Designing a minibinder for a Metschnikowia Pop8-like protein

A leucine, set between a phenylalanine and a glycine, marks the site studied here on the Ribonucleases P/MRP subunit Pop8-like domain-containing protein from Metschnikowia.

Target sequence: MSGWHYLRIKITPDPILEQNNRPLYNNIDVDLLTWRSMLTHALGQLYGLLGEASHFDVLVKQTQKPAVEAVVRIQEADVHRFCTSLLNYSCCLSDYLGQEYPVSAYARVVDRLPFLGVVVDETLVRV

Starting minibinder, 65 residues: MSLPEELLEVANRYPNDLAAEVKHMLSEGDSPKKIEQVVEIFAGLEDKFKPIADEILAVLKYYAQ

In silico complex, binder last:
């Protein structure tokens, strides 16, 4: 068919954030623009401008805090590059969420499937 | 005719990814509520999904009475 794959992705902050400041951890909300920026940055770090040019769409995200998961679609031809970029990606959350979040974070692909219905659940909402 | 049979008839008329998705959800026994959720996501992605999405949502509404 069209060859789209659907990836459920989770951002995991350094455990020290939840341990030392649970209310701040519980207030995390990665919005759509931040998802776009983080994922573009991950692709660019490993693959340069060609990586940054990859077509992906952020379809749904968690809205109940901590909101740290989203589902994207990406073309099958780009899936390996996308997943490899995320395996090597870490960031400082202060770059995206503000200076009260001076902790590192990493991204993880939780699920990858050719059908959206298998990947989504009730915690993910179209925004 | 049953809800799954009507949904399958709609999906069989469209050669696109939403139709394939609906067929897969029916084969998995997914609930009407989950089908509605996924159909609404696809309708927002591209204009080509809007006609099939409108038909599917109308069928779901009829059977929800």
């Amino acid at each position: 068919m069209s060859g789209w794959h659907y990836l459920r992705i989770k951002i995991t902050p350094d455990p020290i954030l939840e341990q030392n400041n649970r209310p701040l951890y519980n207030n995390i909300d990665v919005d759509l623009l931040t998802w776009r920026s983080m994922l573009t940055h991950a692709l660019g770090q490993l693959y340069g401008l060609l990586g940054e040019a990859s077509h992906f769409d952020v379809l749904v995200k968690q809205t109940q805090k901590p909101a740290v998961e989203a589902v994207v679609r990406i073309q099958e031809a780009d899936v390996h590059r996308f997943c490899t970029s995320l395996l090597n990606y870490s960031c400082c959350l202060s770059d995206y969420l503000g200076q009260e979040y001076p902790v590192s974070a990493y991204a993880r692909v939780v699920d990858r499937l050719p059908f959206l219905g298998v990947v989504v659940d009730e915690t993910l909402v179209r925004v | 005719m049953s809800l799954p049979e009507e949904l399958l008839e709609v999906a069989n008329r469209y050669p696109n990814d939403l139709a394939a998705e609906v067929k897969h959800m029916l084969s998995e026994g997914d609930s009407p509520k989950k089908i509605e959720q996924v159909v609404e996501i696809f309708a927002g992605l591209e204009d080509k999904f809007k006609p099939i999405a409108d038909e599917i949502l109308a069928v779901l509404k009829y059977y929800a009475q």

Every verdict on binding is a prediction from a modelled interface, so structures and outcomes alike are computed, not measured. Each mutant is made from the reference, the best design so far, and compared with it. Edits are always in the binder, and carry forward only when a mutant becomes the reference.

Problem: Glu21, in helix 2, lies against target Phe115 and Leu116 and hydrogen-bonds to the backbone of Leu116 and Gly117. Gln37, in helix 3, bonds to the target backbone at Asp121 and Leu124. Do Glu21Tyr and Gln37Leu make the binder stick better?

Solution: No, predicted binding is far worse, and no reliable placement emerges. Lost backbone hydrogen bonds may be responsible, though the two edits cannot be separated.

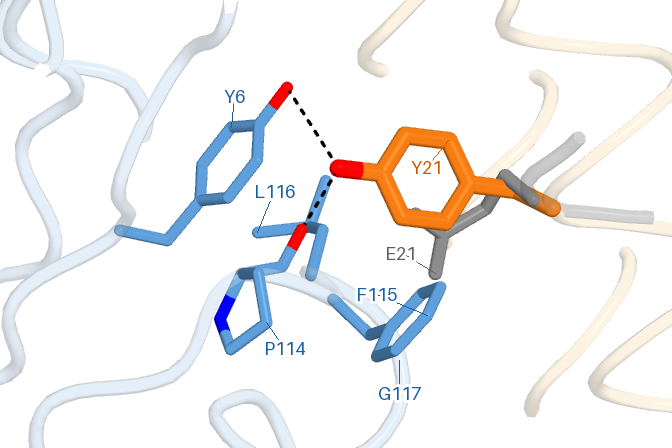
Glu21Tyr, with the old side chain gray and the new one orange, beside target Tyr6 and Pro114 to Gly117 in blue. Dashes in these pictures mark polar contacts in a single prediction; the description keeps to bonds found in a majority of the models.

Problem: Val38, in helix 3, grazes target Leu116, Gly117 and Val120, while the binder's loop residue Glu46 forms a salt bridge with target Arg73. Can Val38Phe with Glu46His be regarded as beneficial?

Solution: No, the pair is predicted to be highly detrimental. The binder's position becomes uncertain, perhaps because phenylalanine crowds a space that fits valine.

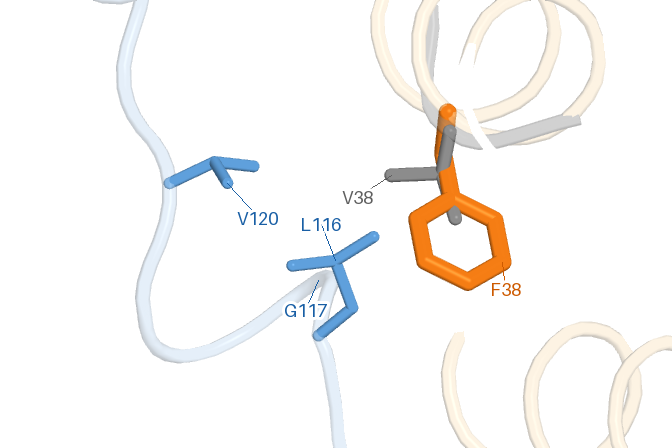
Val38Phe overlaid on the reference pose, near target Leu116, Gly117 and Val120.

Problem: Pro51 and Ile52, in helix 4, make no lasting contact with the target. Do Pro51Glu and Ile52Met improve or worsen binding?

Solution: Neither; the prediction looks neutral. Both new side chains also stay off the target, which probably explains it. A hydrogen bond from binder Asp17 to target Ser2 disappears at no evident cost.

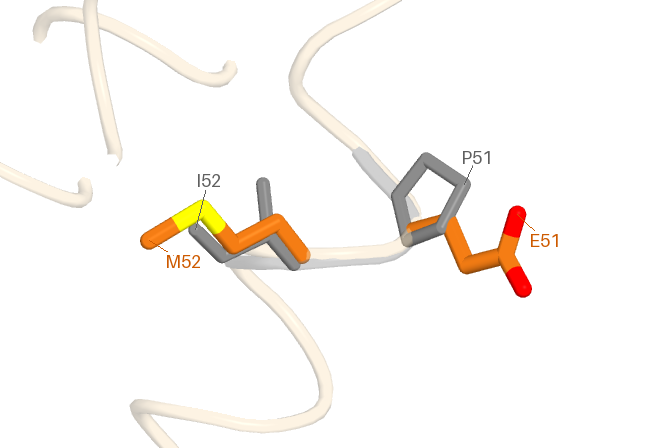
Pro51Glu and Ile52Met, with no target residue near enough to draw.

Problem: Glu21 holds the target backbone at Leu116 and Gly117. Lys34, in helix 3, also bonds to that glycine and rests against target Val120. Do Glu21Lys and Lys34Thr tighten the hold?

Solution: No, modelled binding is worse, with no dependable arrangement. Lysine cannot accept hydrogen bonds as glutamate does, and threonine may be too short to reach the backbone.

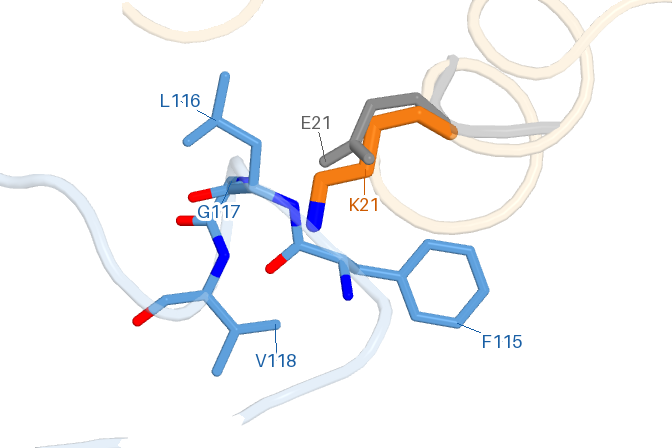
Glu21Lys overlaid on the reference pose, beside target Phe115 to Val118.

Problem: Glu28, in helix 2, and Phe49, in helix 4, have no consistent target partner. Are Glu28Lys and Phe49Tyr beneficial for engaging the target?

Solution: Yes, they are predicted to be beneficial, and this mutant becomes the reference. Tyr49 brushes target Arg73, Lys28 stays clear, and binder Asp17 loses its bond to target Ser2. These contacts do not readily explain the gain.

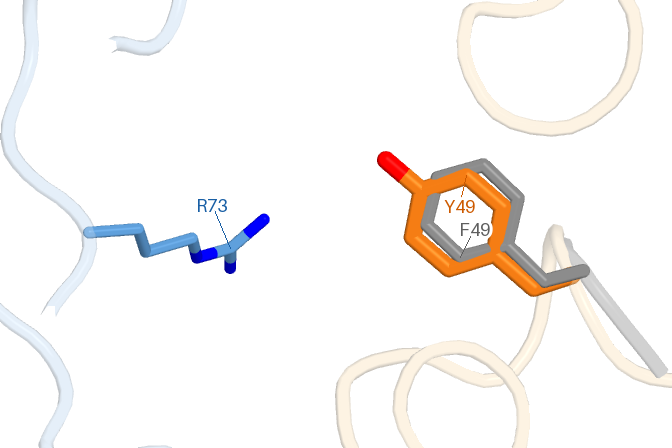
Phe49Tyr beside target Arg73.

Problem: Glu21 meets target Phe115 to Gly117, and Gly44, in helix 3, just reaches target Arg126. Do Glu21Ile and Gly44Tyr improve or worsen binding?

Solution: They worsen predicted binding greatly, leaving the complex poorly defined. Isoleucine has no side-chain hydrogen bonds to offer, and tyrosine may not fit where glycine sits.

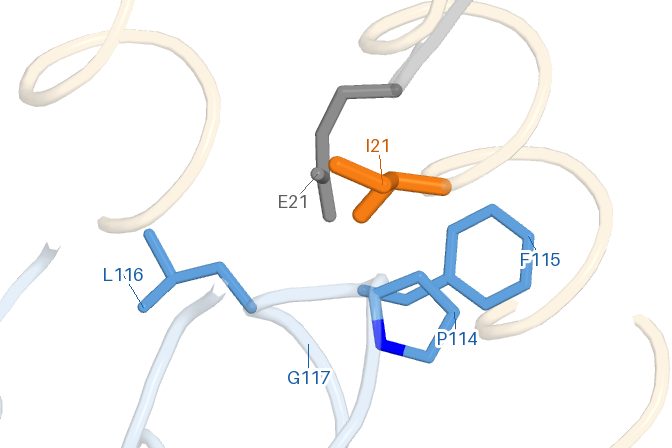
Glu21Ile beside target Pro114 to Gly117.

Problem: Glu21 bonds to the target backbone, while Ile41, in helix 3, nestles against target Leu59, Val60 and Leu116. Do Glu21Ser and Ile41Tyr make the binder stick better?

Solution: No, computed binding is far worse, and the new contacts cannot be trusted. Serine probably falls short of the backbone, while tyrosine brings bulk and a hydroxyl to a greasy patch.

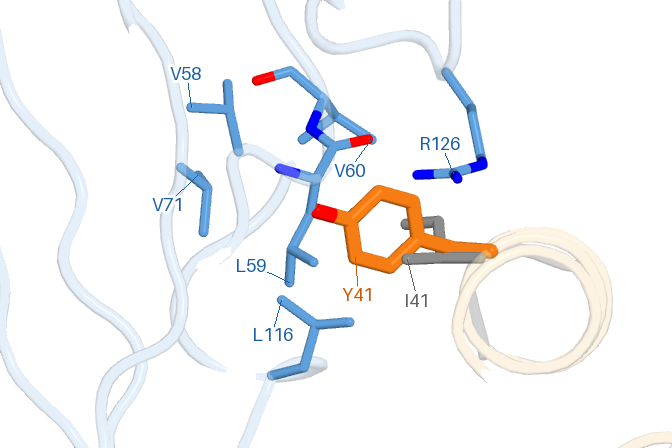
Ile41Tyr overlaid on the reference pose, near target Leu59, Val60, Leu116 and Arg126.

Problem: Glu21 engages target Phe115 to Gly117, and Leu45, in helix 3, leans on target Leu59 and Arg73. Can Glu21Tyr with Leu45Tyr be considered beneficial?

Solution: No, the predicted effect is severely detrimental, and no convincing fit appears. Both mutants carrying Tyr21 fare badly, which casts suspicion on that edit without clearing Tyr45.

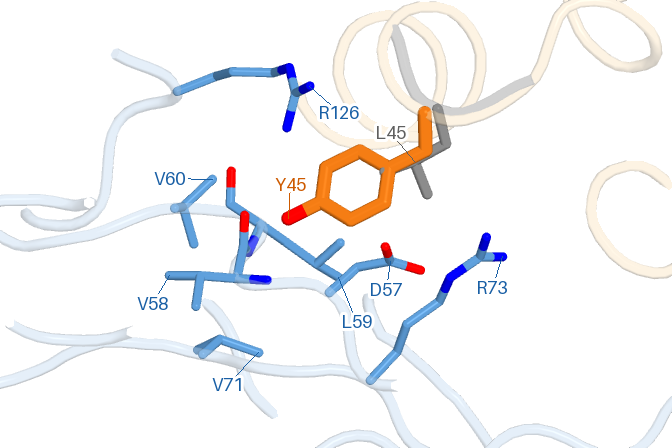
Leu45Tyr overlaid on the reference pose, near target Asp57, Leu59, Val60 and Arg73.

Problem: Ala20, in helix 2, skims target Phe115, and Glu46 pairs with target Arg73. Can you tell whether Ala20Arg and Glu46Asp help or hurt?

Solution: Neither; modelled binding is about the same. Arg20 still only skims the ring, and the shorter Asp46 loses the salt bridge. Binder Asp17 now pairs with target Arg73 and binder Leu45 meets target Asp57, which may compensate.

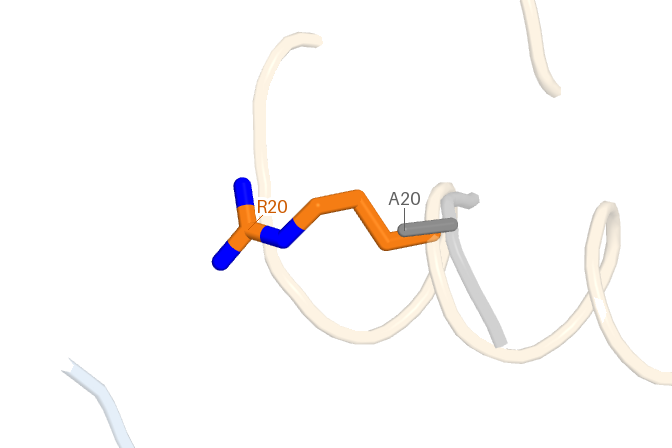
Ala20Arg, with no target residue within drawing range.

Problem: Ile41 covers target Leu59, Val60 and Leu116, and its helix 3 neighbour Phe42 also presses on Leu116. Do Ile41Val and Phe42Val strengthen binding?

Solution: No, predicted binding is much weaker, with no settled orientation. Both side chains remain hydrophobic but shrink, so they probably leave the interface underfilled.

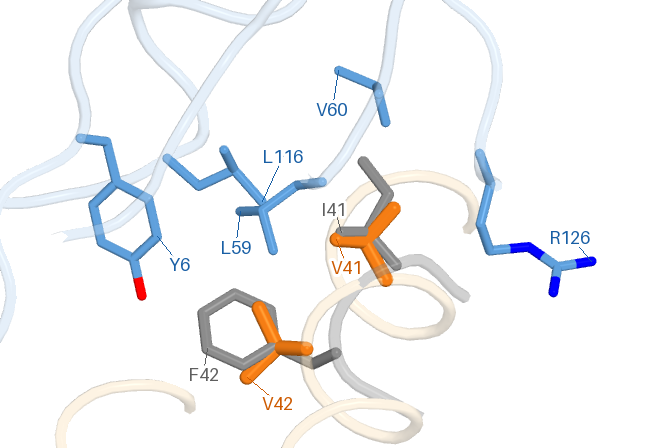
Ile41Val and Phe42Val with target Tyr6, Leu59, Val60, Leu116 and Arg126.

Problem: Asp17, in helix 2, lightly touches target Trp4 and Tyr6. In this reference, Lys34 bonds to the target backbone at Gly117 and Val120. Are Asp17Val and Lys34Met beneficial?

Solution: No, they are computed to be detrimental, and the binder's placement is doubtful. Methionine has much of lysine's length but lacks its hydrogen-bonding amine, a plausible part of the loss.

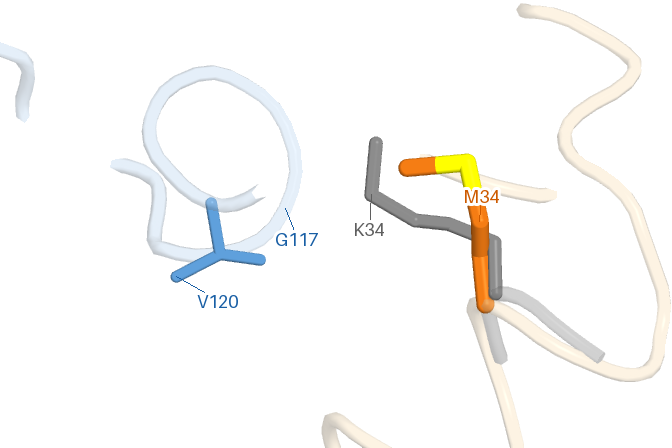
Lys34Met overlaid on the reference pose, near target Gly117 and Val120.

Problem: Lys34 holds the target backbone at Gly117 and Val120, and Phe42 rests on target Leu116. Do Lys34Phe and Phe42Met improve or worsen binding?

Solution: They worsen predicted binding. The binder sits differently, with Phe34 against target Tyr6, Leu113 and Pro114, and Met42 against target Leu59 and Val60. The lysine's hydrogen bonds may help set the original orientation.

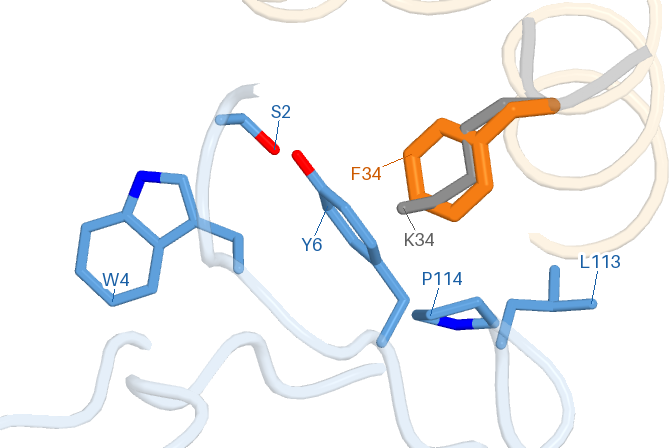
Lys34Phe with the reference binder overlaid on the mutant's pose, near target Trp4, Tyr6, Leu113 and Pro114.

Problem: Ala20 and Tyr49 make only glancing contact with target Phe115 and Arg73, respectively. Do Ala20Lys and Tyr49His make the binder stick better?

Solution: No, predicted binding stays roughly where it is. Lys20 lies along target Phe115, while His49 has no regular partner. Either both changes matter little, or a small gain offsets a small loss.

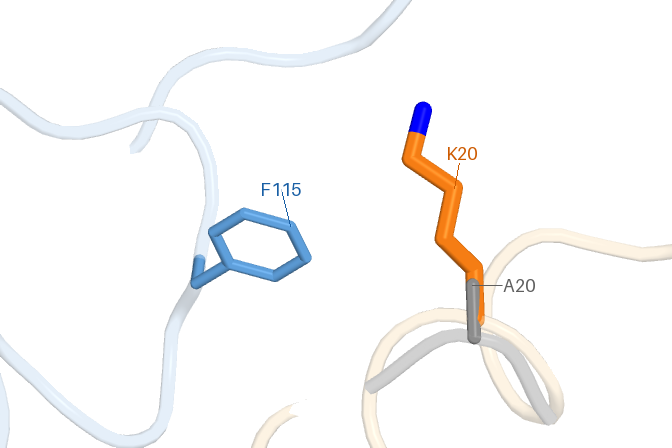
Ala20Lys beside target Phe115.

Problem: Ala20 sits at the edge of target Phe115, and Phe42 presses on target Leu116. Can Ala20Ile with Phe42Thr be regarded as beneficial?

Solution: No, the pair is detrimental in the model. Ile20 only brushes target Met1 and Phe115, and Thr42 hardly reaches Leu116. Binder Glu40 gains a backbone hydrogen bond with target Arg126, but the lost hydrophobic packing probably outweighs it.

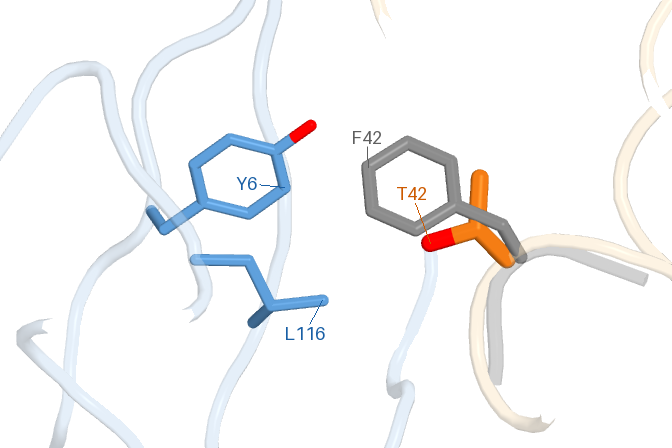
Phe42Thr beside target Tyr6 and Leu116.

Problem: Gln37 hydrogen-bonds to the target backbone at Asp121 and Leu124, and Phe42 meets target Leu116. Do Gln37Phe and Phe42Leu improve or worsen binding?

Solution: They improve predicted binding greatly, and this mutant becomes the reference. Phe37 settles against target Val120 and Val125, and Leu42 against target Tyr6 and Leu116. Binder Met25 now meets target Gly117, and binder Glu40 and Ile41 reach target Arg126, although binder Lys34 loses its bond to Val120. The target's valine-rich loop seems to suit a nonpolar ring, but neither edit is tested alone.

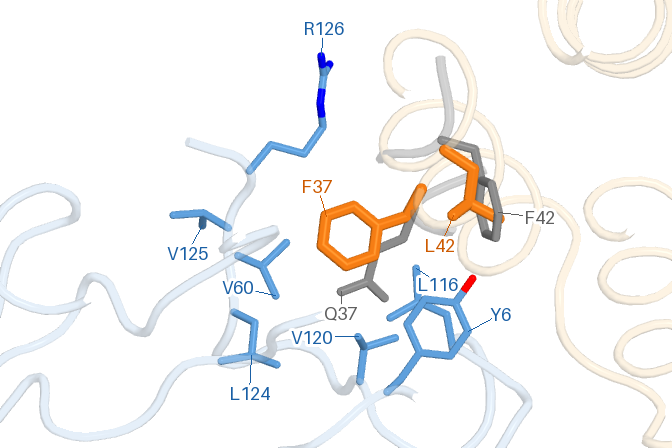
Gln37Phe and Phe42Leu with target Tyr6, Leu116, Val120 and Val125.

Problem: Asp17 and Ala20 lightly touch target Trp4 and Phe115, respectively. Do Asp17Arg and Ala20Pro tighten the hold?

Solution: No, computed binding is far worse, with no clear bound arrangement. Such faint contacts hardly explain it. Proline may disrupt helix 2, which carries Glu21, and the charge reversal could also contribute.

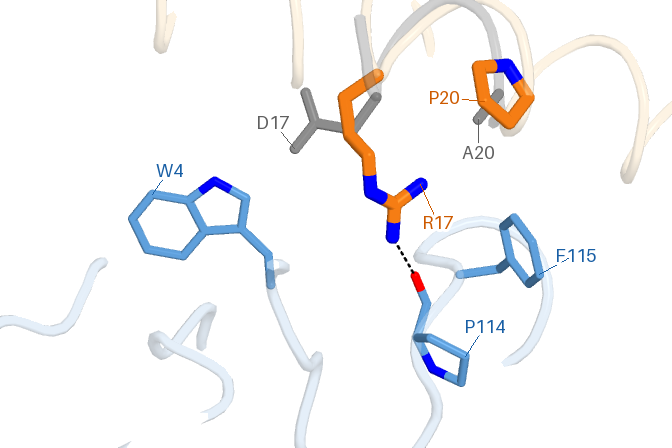
Asp17Arg and Ala20Pro with target Trp4, Pro114 and Phe115.

Problem: Ile41 fits among target Leu59, Val60, Leu116 and Arg126, while Tyr49 grazes target Trp4 and Arg73. Are Ile41Phe and Tyr49Lys beneficial for engagement?

Solution: No, they are predicted to be highly detrimental, and the binder cannot be placed reliably. Together with the Tyr41 mutant, this suggests that an aromatic ring is too bulky here, even without a hydroxyl.

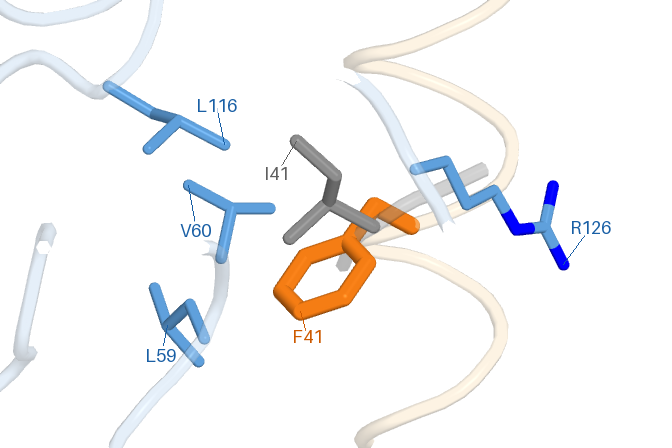
Ile41Phe among target Leu59, Val60, Leu116 and Arg126.

Problem: Binder Ser2, in a loop, has no stable target contact, and Leu42 touches target Tyr6 and Leu116. Do Ser2Thr and Leu42Phe improve or worsen binding?

Solution: They improve predicted binding, and both carry forward. Thr2 stays off the target, Phe42 rests on Leu116, and binder Glu46 loses a hydrogen bond to target Trp4. The restored ring is the likelier contributor, perhaps by covering the leucine more fully. That in turn points to Phe37 as the probable source of the earlier large gain.

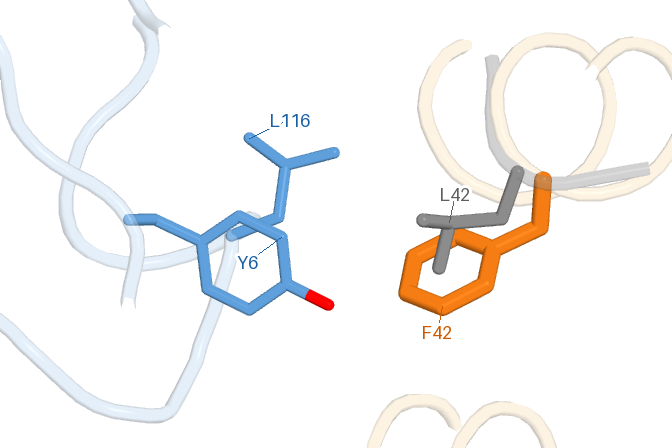
Leu42Phe beside target Tyr6 and Leu116.

This last mutant is the best design overall. It differs from the start by Ser2Thr, Glu28Lys, Gln37Phe and Phe49Tyr, and is predicted to bind far better, through a confidently modelled interface.

Final sequence: MTLPEELLEVANRYPNDLAAEVKHMLSKGDSPKKIEFVVEIFAGLEDKYKPIADEILAVLKYYAQ

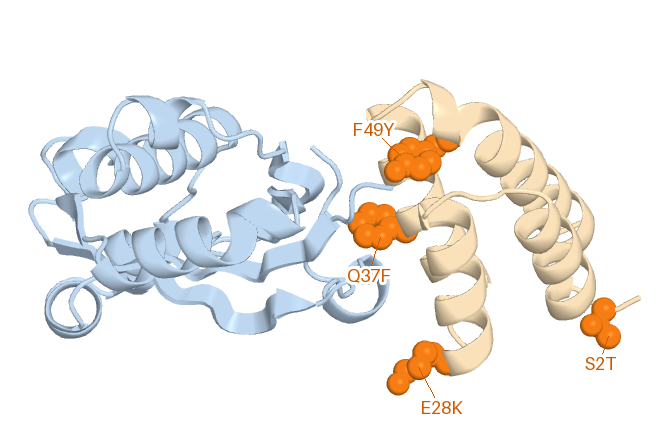
The whole final complex, with the target pale blue, the binder pale orange and the side chains that differ from the start as orange spheres.

The predictions favor a binder whose helix 3 lays a closely fitted hydrophobic face over target Leu116, Leu59, Val60 and Val120. That means phenylalanine at binder positions 37 and 42, compact branched side chains at Val38 and Ile41, and leucine at 45. They also favor polar anchors to the target backbone around Gly117, supplied by binder Glu21 and Lys34. At the rim, binder His24 covers target Phe115, Glu40 lies against target Arg126, and Glu46 forms a seemingly replaceable salt bridge with target Arg73.

Because the edits come in pairs, lessons about single positions remain inferences. The predictions disfavor replacing binder Glu21 or Lys34, placing aromatic rings at 38, 41, 44 or 45, shrinking 42 to valine or threonine, and putting proline into helix 2. They leave more freedom at 51 and 52, and allow a long basic side chain at 20.